User: A glutamine sits amid tyrosines and aliphatic side chains on a helix of the KTSC domain-containing protein from Providencia, and I have a nanobody designed against that surface.

The target is MYRINIDSKSGYLIDYNHEKKILEISHHKEGAYRYKNVPYIEYQRLVVAKDKKQHIDRYIIGKYVLIKDV

The starting nanobody is QVQLQESGGGLVQAGGSLRVSCAASGRDLRNLIYAWFRQAPGKEREFLAAMFIEGDTEYGDSVRGRFTISRDYAKNSVDLQLDGLRPEDTAVYYCAAIRLAPPSSSSNNIAYWGQGTQVTVSS

The predicted pose of the binder on its target:
Amino acid sequence: MYRINIDSKSGYLIDYNHEKKILEISHHKEGAYRYKNVPYIEYQRLVVAKDKKQHIDRYIIGKYVLIKDV
Amino acid sequence: QVQLQESGGGLVQAGGSLRVSCAASGRDLRNLIYAWFRQAPGKEREFLAAMFIEGDTEYGDSVRGRFTISRDYAKNSVDLQLDGLRPEDTAVYYCAAIRLAPPSSSSNNIAYWGQGTQVTVSS
Repeated sequence: MYRINIDSKSGYLIDYNHEKKILEISHHKEGAYRYKNVPYIEYQRLVVAKDKKQHIDRYIIGKYVLIKDV
Repeated sequence: QVQLQESGGGLVQAGGSLRVSCAASGRDLRNLIYAWFRQAPGKEREFLAAMFIEGDTEYGDSVRGRFTISRDYAKNSVDLQLDGLRPEDTAVYYCAAIRLAPPSSSSNNIAYWGQGTQVTVSS
């Protein structure tokens, strides 16, 4: 049996507020983006995705509304 | 902690079927993402199927329509039914379980892996 941190290799930090349905995606070079009304299943799919950037580009961007930073 | 044990692998002729099982034991087994992967010699590990928290499923493109993931609550197992097997499906089949970190924690998501079960498909 084997425990592996599955988020650290991608350069992305992915956080999710289940109650508010807010997905937060952070990258050290590009800052943080928050998307509203993201279903829990979509967060889980992103967590398990091999290529985080490709997954975000294909399935998150343009499908969920960004919450504007102030 | 979570322990995973795969079983049900073996030798089967092309066109045949097998059912592989991933028995889980440990704590908090209901709030895990379960997934099946395979790895053939000299190849990268390939995603086959997932059962997400709350029950949704997803399949890899190479196996969609042939493989079916299901949960057996009596056995505490997540099973993968392998139908229409081909020689290129020959691989070690691995089960994984992923625990999601709490929101805004400095903890990371954690994967637990089984030891694998060999599936061999003869022509």

How do they meet?

Expert: All structures and binding effects here are computed, with none measured. Numbering is sequential along each chain, with no antibody scheme. The glutamine is the target's Gln44, contacted by the binder's Ile33 in CDR1 and Phe52 and Ile53 in CDR2. CDR3 reaches from this helix to the target's N-terminal stretch.

User: I'm worried I110F might wreck binding. Should I be?

Expert: No, it is predicted to enhance it. Ile110 in CDR3 packs against the target's Arg3, while the larger phenylalanine finds no stable partner, so the contacts don't explain the gain. This variant becomes the parent sequence.

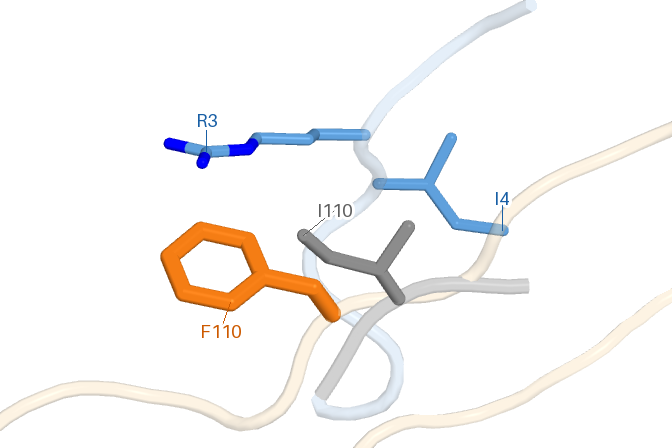
I110F near Arg3 and Ile4, with the old side chain gray, the new one orange and target residues blue. The close-ups each come from a single predicted structure, whose polar contacts are dashed; the text counts only contacts that most of the models share.

User: Does E58D make the nanobody a weaker binder?

Expert: No, predicted binding is about the same. Either acid at this CDR2 position forms a salt bridge with the target's Arg45, so the shorter side chain apparently still reaches. The parent sequence keeps Glu58.

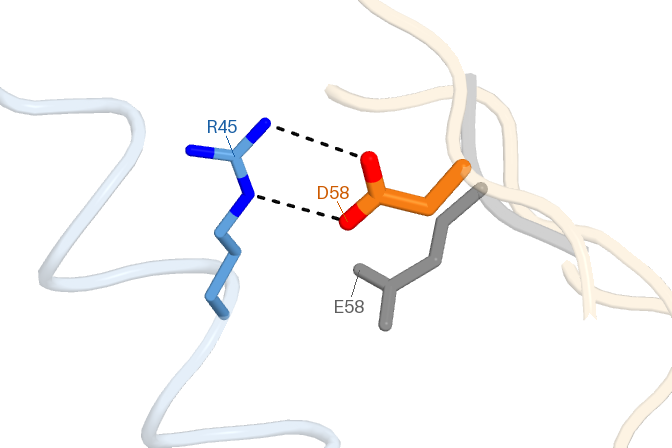
E58D beside the target's Arg45.

User: Might the variant with F52Y and I98G bind more poorly?

Expert: Yes, poorer binding is expected, in a different pose. Phe52 lies against the target's Ile41, Gln44, Arg45 and Val48, and tyrosine loses Val48. In CDR3, Ile98 only grazes Val48, and glycine has no lasting contact. Either mutation could be responsible, and neither is kept.

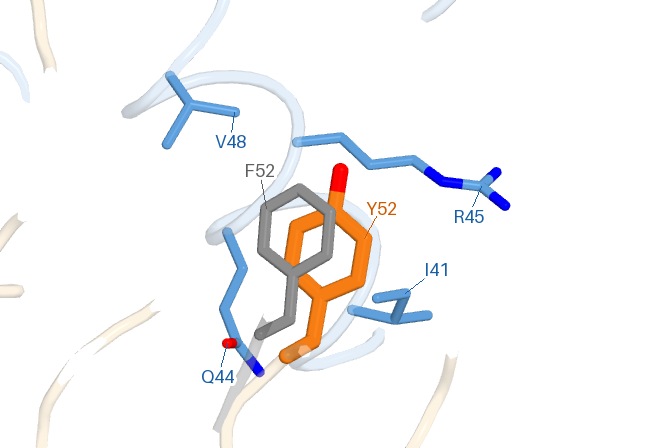
F52Y with the target's Ile41, Gln44, Arg45 and Val48.

User: Is complex formation favoured or disfavoured by L100I?

Expert: Neither, according to the prediction. Leu100 in CDR3 rests on the target's Tyr40, Tyr43 and Val47. Isoleucine trades Tyr40 for Gln44 as the pose shifts, suggesting that this hydrophobic patch accepts either shape. Leu100 stays.

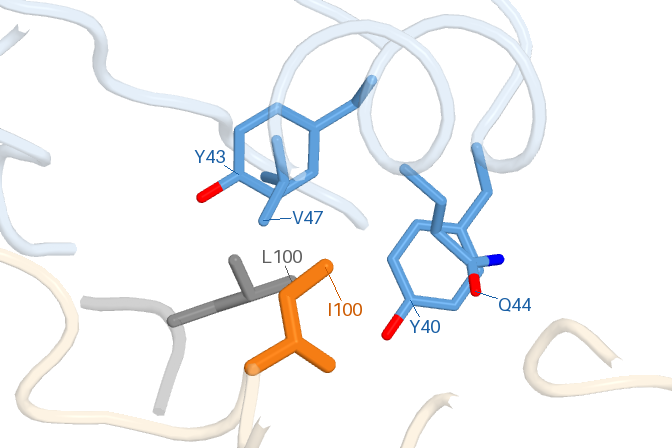
L100I among the target's Tyr40, Tyr43, Gln44 and Val47.

User: Should I worry about S105L?

Expert: Yes, binding is predicted to worsen sharply. Ser105 in CDR3 just brushes the target's Asp15, and with leucine the complex cannot be placed reliably. The loop may need a small or polar residue here, though so slight a contact explains little. Ser105 stays.

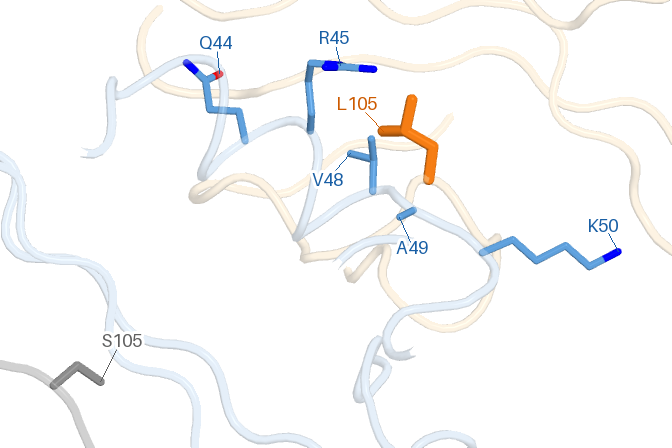
S105L laid onto the earlier pose, with the target's Gln44, Arg45, Val48 and Lys50.

User: Do I53L and S104I together weaken binding?

Expert: No, they are predicted to strengthen it. Leu53 preserves the packing on the target's Tyr40 and Gln44, and the backbone hydrogen bond to Gln44. In CDR3, Ser104 has no steady contact in the parent sequence, whereas Ile104 packs against the target's Ile14 and Val47 and forms a backbone-to-backbone hydrogen bond with Ile14.

The pose shifts, and the binder's Ser106 gains packing and hydrogen bonds with the target's Tyr12. A hydrophobic anchor may hold the loop along the target's strand, although this pair alone cannot assign the credit. Both mutations enter the parent sequence.

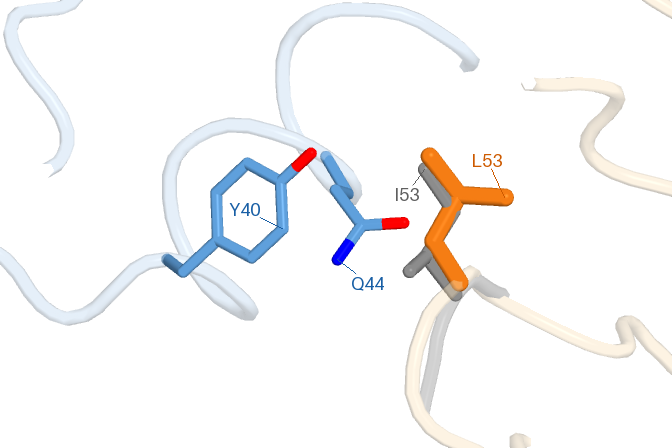
I53L against the target's Tyr40 and Gln44.

User: Might F52Y alone be expected to bind more poorly?

Expert: No, modelled binding is similar. Tyrosine now keeps the ring's contacts with the target's Ile41, Gln44, Arg45 and Val48, so its hydroxyl seems tolerated. That casts suspicion on I98G in the earlier pair, though the parent sequence has since changed. Phe52 stays.

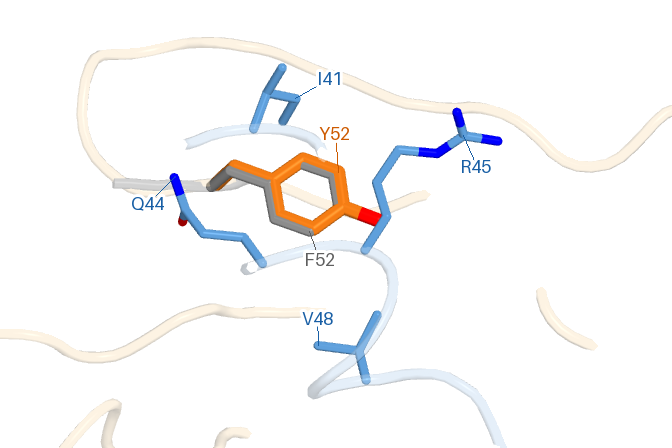
F52Y beside the target's Ile41, Gln44, Arg45 and Val48.

User: Does L53M favour or disfavour the complex?

Expert: Neither, as modelled. Methionine, also hydrophobic, covers the target's Tyr40 and Gln44 and retains the backbone hydrogen bond. The binder's Ile98 picks up the target's Val47 without evident benefit, and Leu53 stays.

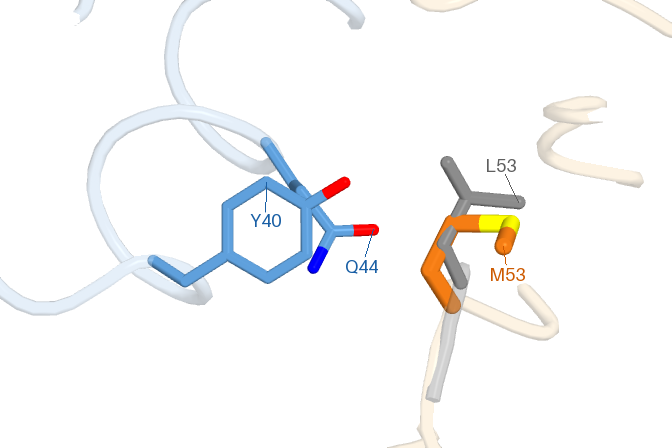
L53M with the target's Tyr40 and Gln44.

User: I'm worried P102K might hurt binding. Should I be?

Expert: No, it is predicted to leave binding alone. Pro102 in CDR3 packs against the target's Tyr43. Lysine instead hydrogen-bonds to the backbone of the target's Tyr16, while the binder's Pro103 gains the target's Leu13. These exchanges may balance out, and Pro102 stays.

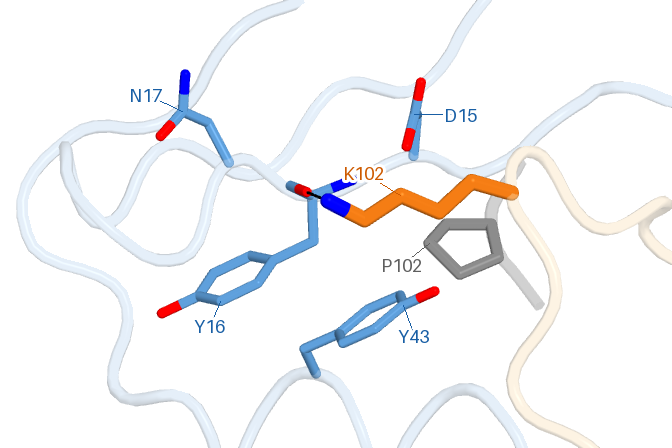
P102K near the target's Asp15, Tyr16, Asn17 and Tyr43.

User: Does F52L make it a weaker binder?

Expert: Yes, weaker in the prediction. Leucine keeps the target's Gln44 but loses Ile41, Arg45 and Val48, and new packing between the binder's Glu58 and the target's Arg45 does not compensate. Spanning this helix face probably takes a broad, flat ring. Phe52 stays.

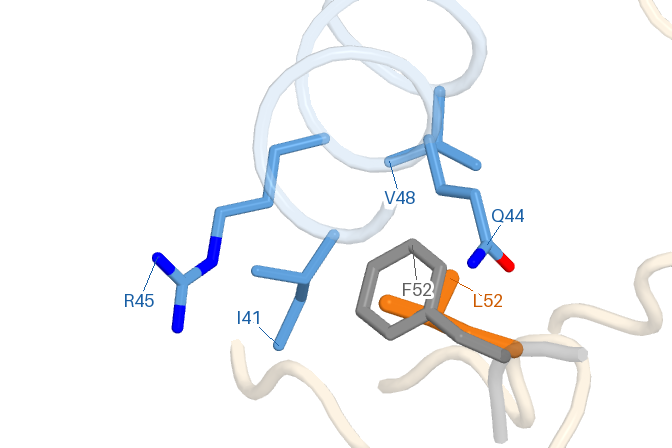
F52L facing the target's Ile41, Gln44, Arg45 and Val48.

User: Might the variant with E54Q and L100F bind more poorly?

Expert: Yes, much poorer binding is expected. In the parent sequence, Glu54 of CDR2 packs on the target's Tyr40, and Leu100 nestles among the target's Tyr40, Tyr43, Gln44 and Val47. The variant has no dependable pose. The ring may crowd that patch, or the lost charge may matter, but the two cannot be separated. Neither is kept.

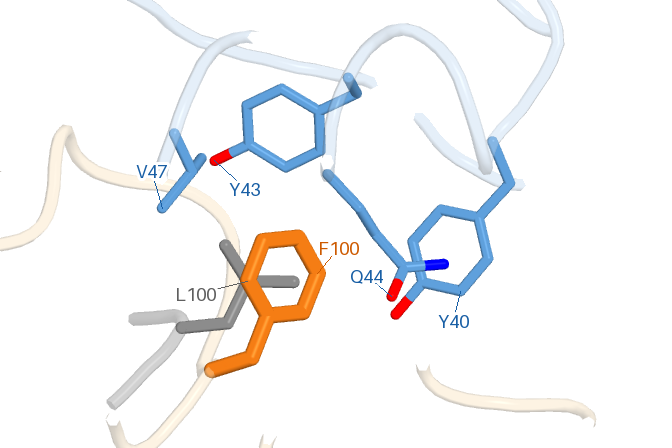
L100F with the target's Tyr40, Tyr43, Gln44 and Val47.

User: Is complex formation favoured or disfavoured by S106V?

Expert: It is computed to be about unaffected. Valine loses serine's side-chain hydrogen bond to the target's Tyr12, but keeps the backbone pairing and packing there and adds the target's Ile14. The backbone bond, which either residue can supply, may matter most. Ser106 stays.

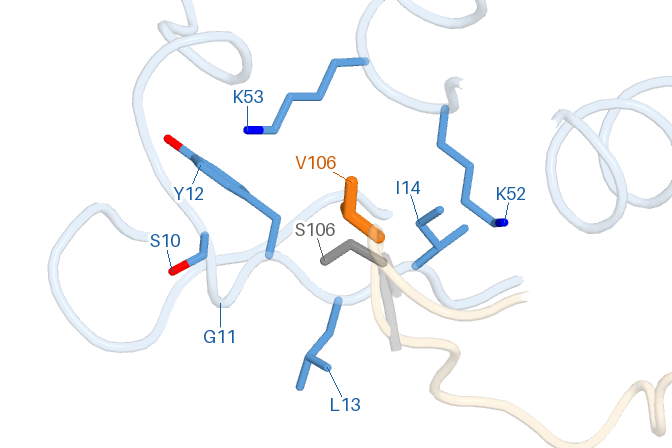
S106V near the target's Tyr12, Leu13 and Ile14.

User: Should I worry about combining F52W and D56S?

Expert: Yes, predicted binding falls steeply. Phe52 and its CDR2 neighbour Asp56 both pack against the target's Ile41, and with both replaced no trustworthy pose emerges. Tryptophan may be too large where phenylalanine and tyrosine fit, but D56S could also contribute. Neither is kept.

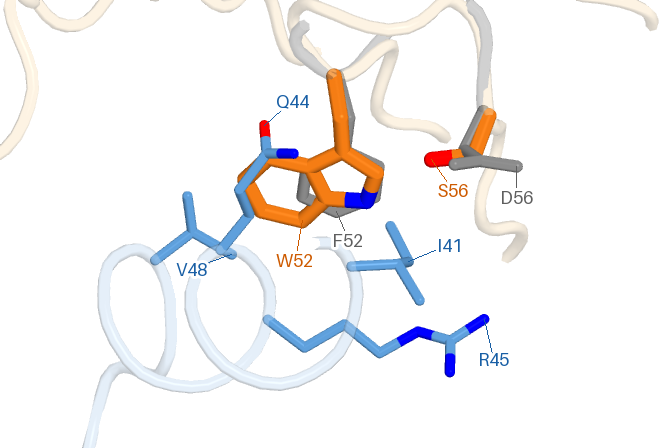
F52W and D56S laid onto the earlier pose, with the target's Ile41, Gln44, Arg45 and Val48.

User: Do S105P and S106R make it a weaker binder?

Expert: Yes, it is predicted to be weaker. Ser105 lightly touches the target's Tyr12, Leu13 and Lys52, and Ser106 hydrogen-bonds to Tyr12. In the shifted pose, both replacements merely skim the target's Ile4 and Ile6, with proline also near Tyr43. The binder's Ile104 loses its backbone bond to Ile14, and Pro103 leaves the target's Asp15. Proline's rigidity or arginine's bulk could be pulling the loop off the strand. Both serines stay.

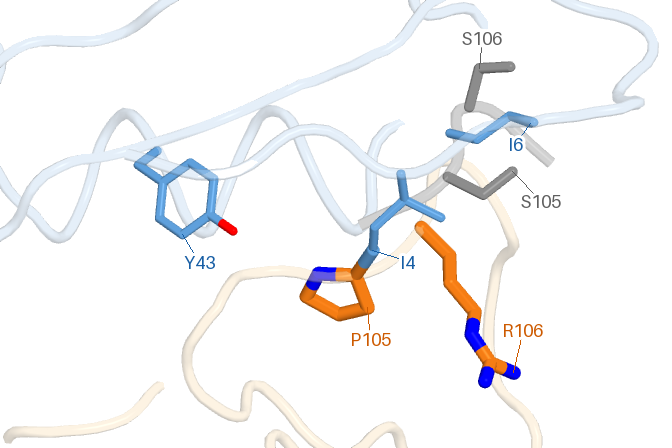
S105P and S106R near the target's Ile4, Ile6 and Tyr43, with the old binder laid onto the new pose.

User: Might the variant with E58D and N108G bind more poorly?

Expert: No, it is expected to bind better. Asp58 keeps the salt bridge to the target's Arg45, and Gly108 in CDR3 keeps asparagine's backbone hydrogen bond to the target's Lys52, so the contacts offer no explanation. E58D alone made little difference earlier, which hints that glycine eases the loop's conformation, but N108G is not tested alone. Both join the parent sequence.

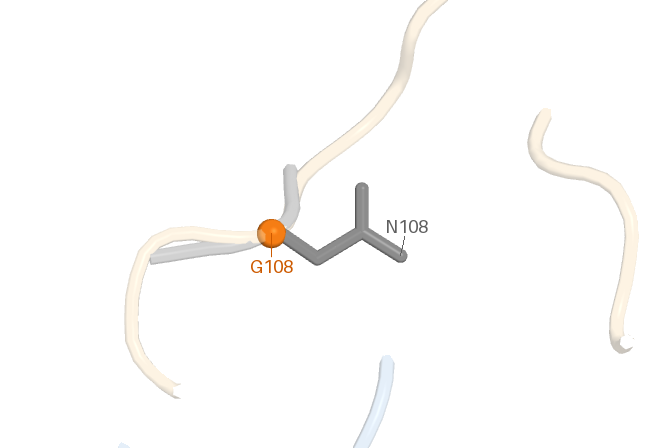
N108G, with no target residue close enough to be drawn.

User: Is the complex favoured or disfavoured by reverting with I104S?

Expert: Strongly disfavoured in the prediction. Ile104 pairs with the backbone of the target's Ile14 and packs on Val47, whereas serine makes a backbone hydrogen bond to Asp15 instead. As the pose shifts, the binder's Leu100 loses the target's Gln44, and Pro102 and Pro103 lose Asp15. New hydrogen bonds from the binder's Asn109 to the target's Ile6, Asp7 and Ile14 do not make up for this. The single mutation supports Ile104 as a hydrophobic anchor for the loop, and isoleucine stays.

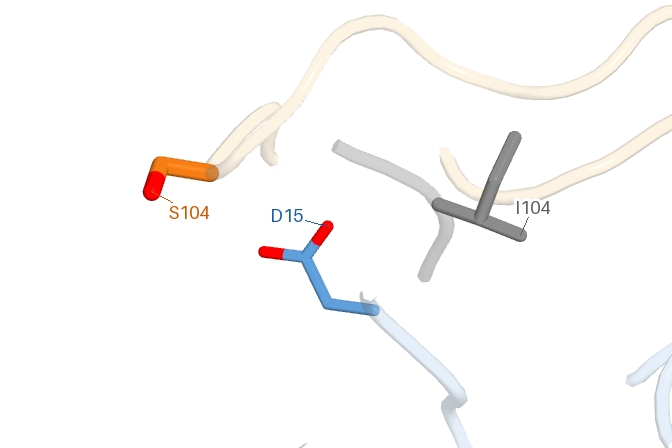
I104S beside the target's Asp15, with the old binder laid onto the new pose.

User: I'm worried L53I with D58Y might wreck binding. Should I be?

Expert: Yes, binding is predicted to be far worse. Ile53 keeps the backbone bond to the target's Gln44 but loses the packing on Tyr40 and Gln44. Uncharged Tyr58 gives up the salt bridge to the target's Arg45 and finds no steady substitute. Since isoleucine packs at 53 in the starting design, the lost charge is the likelier cause, though unproven. Neither is kept.

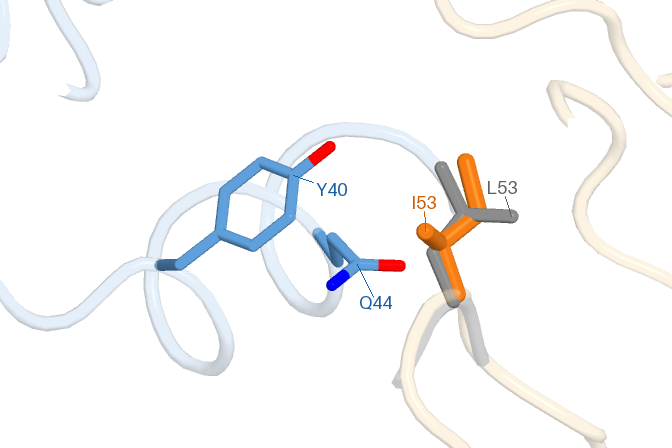
L53I next to the target's Tyr40 and Gln44.

User: Do D56S and I98V weaken binding?

Expert: Yes, the prediction is weaker binding. Ser56 still contacts the target's Ile41, as aspartate does. Ile98 grazes the target's Val47 and Val48, and valine reaches only Val48. Such small differences explain little, though the lost charge or reduced support for CDR3 might matter. Neither is kept.

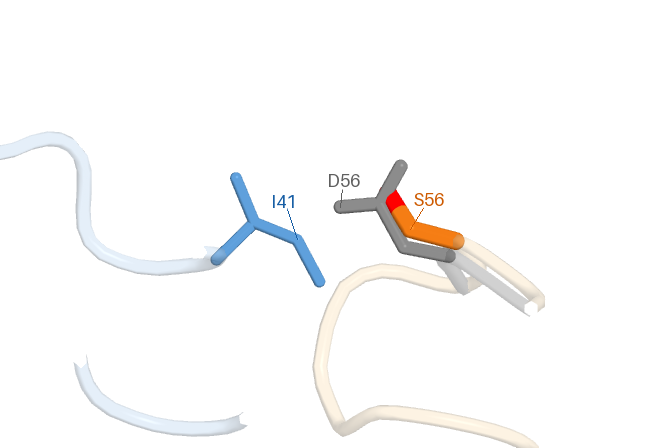
D56S beside the target's Ile41.

User: Which design comes out best?

Expert: The one carrying I53L, E58D, S104I, N108G and I110F. Its predicted binding is far better than the starting design's, with moderate confidence in the modelled interface.

Its sequence is QVQLQESGGGLVQAGGSLRVSCAASGRDLRNLIYAWFRQAPGKEREFLAAMFLEGDTDYGDSVRGRFTISRDYAKNSVDLQLDGLRPEDTAVYYCAAIRLAPPISSSGNFAYWGQGTQVTVSS

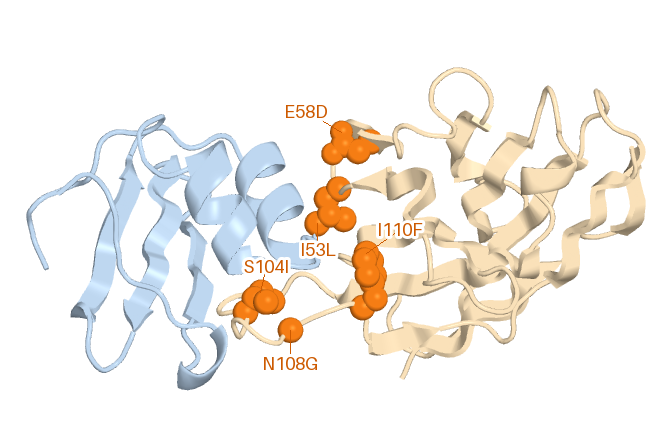
The final complex, with the target pale blue, the binder pale orange and side chains that differ from the start as orange spheres.

User: What does this target want from a binder?

Expert: The predictions favour hydrophobic coverage of the target's helix from Tyr40 to Val48. On the binder, that means phenylalanine or tyrosine at 52, leucine or methionine at 53, and leucine or isoleucine at 100, with an acid at 58 facing the target's Arg45.

They also favour CDR3 pairing with the backbone of the target's Tyr12 and Ile14, with isoleucine at 104 reaching Val47, serine at 105, and serine or valine at 106. Gly108 and Phe110, which ends up against the target's Val48, belong to the best design, though the reasons for their apparent benefit are unclear.

The clearest mutations to avoid are F52L, I104S and S105L. Larger rings at 52 or 100, smaller residues at 98, loss of the acids at 54, 56 or 58, and proline at 105 with arginine at 106 are also suspect, but their predicted losses come only from paired mutations.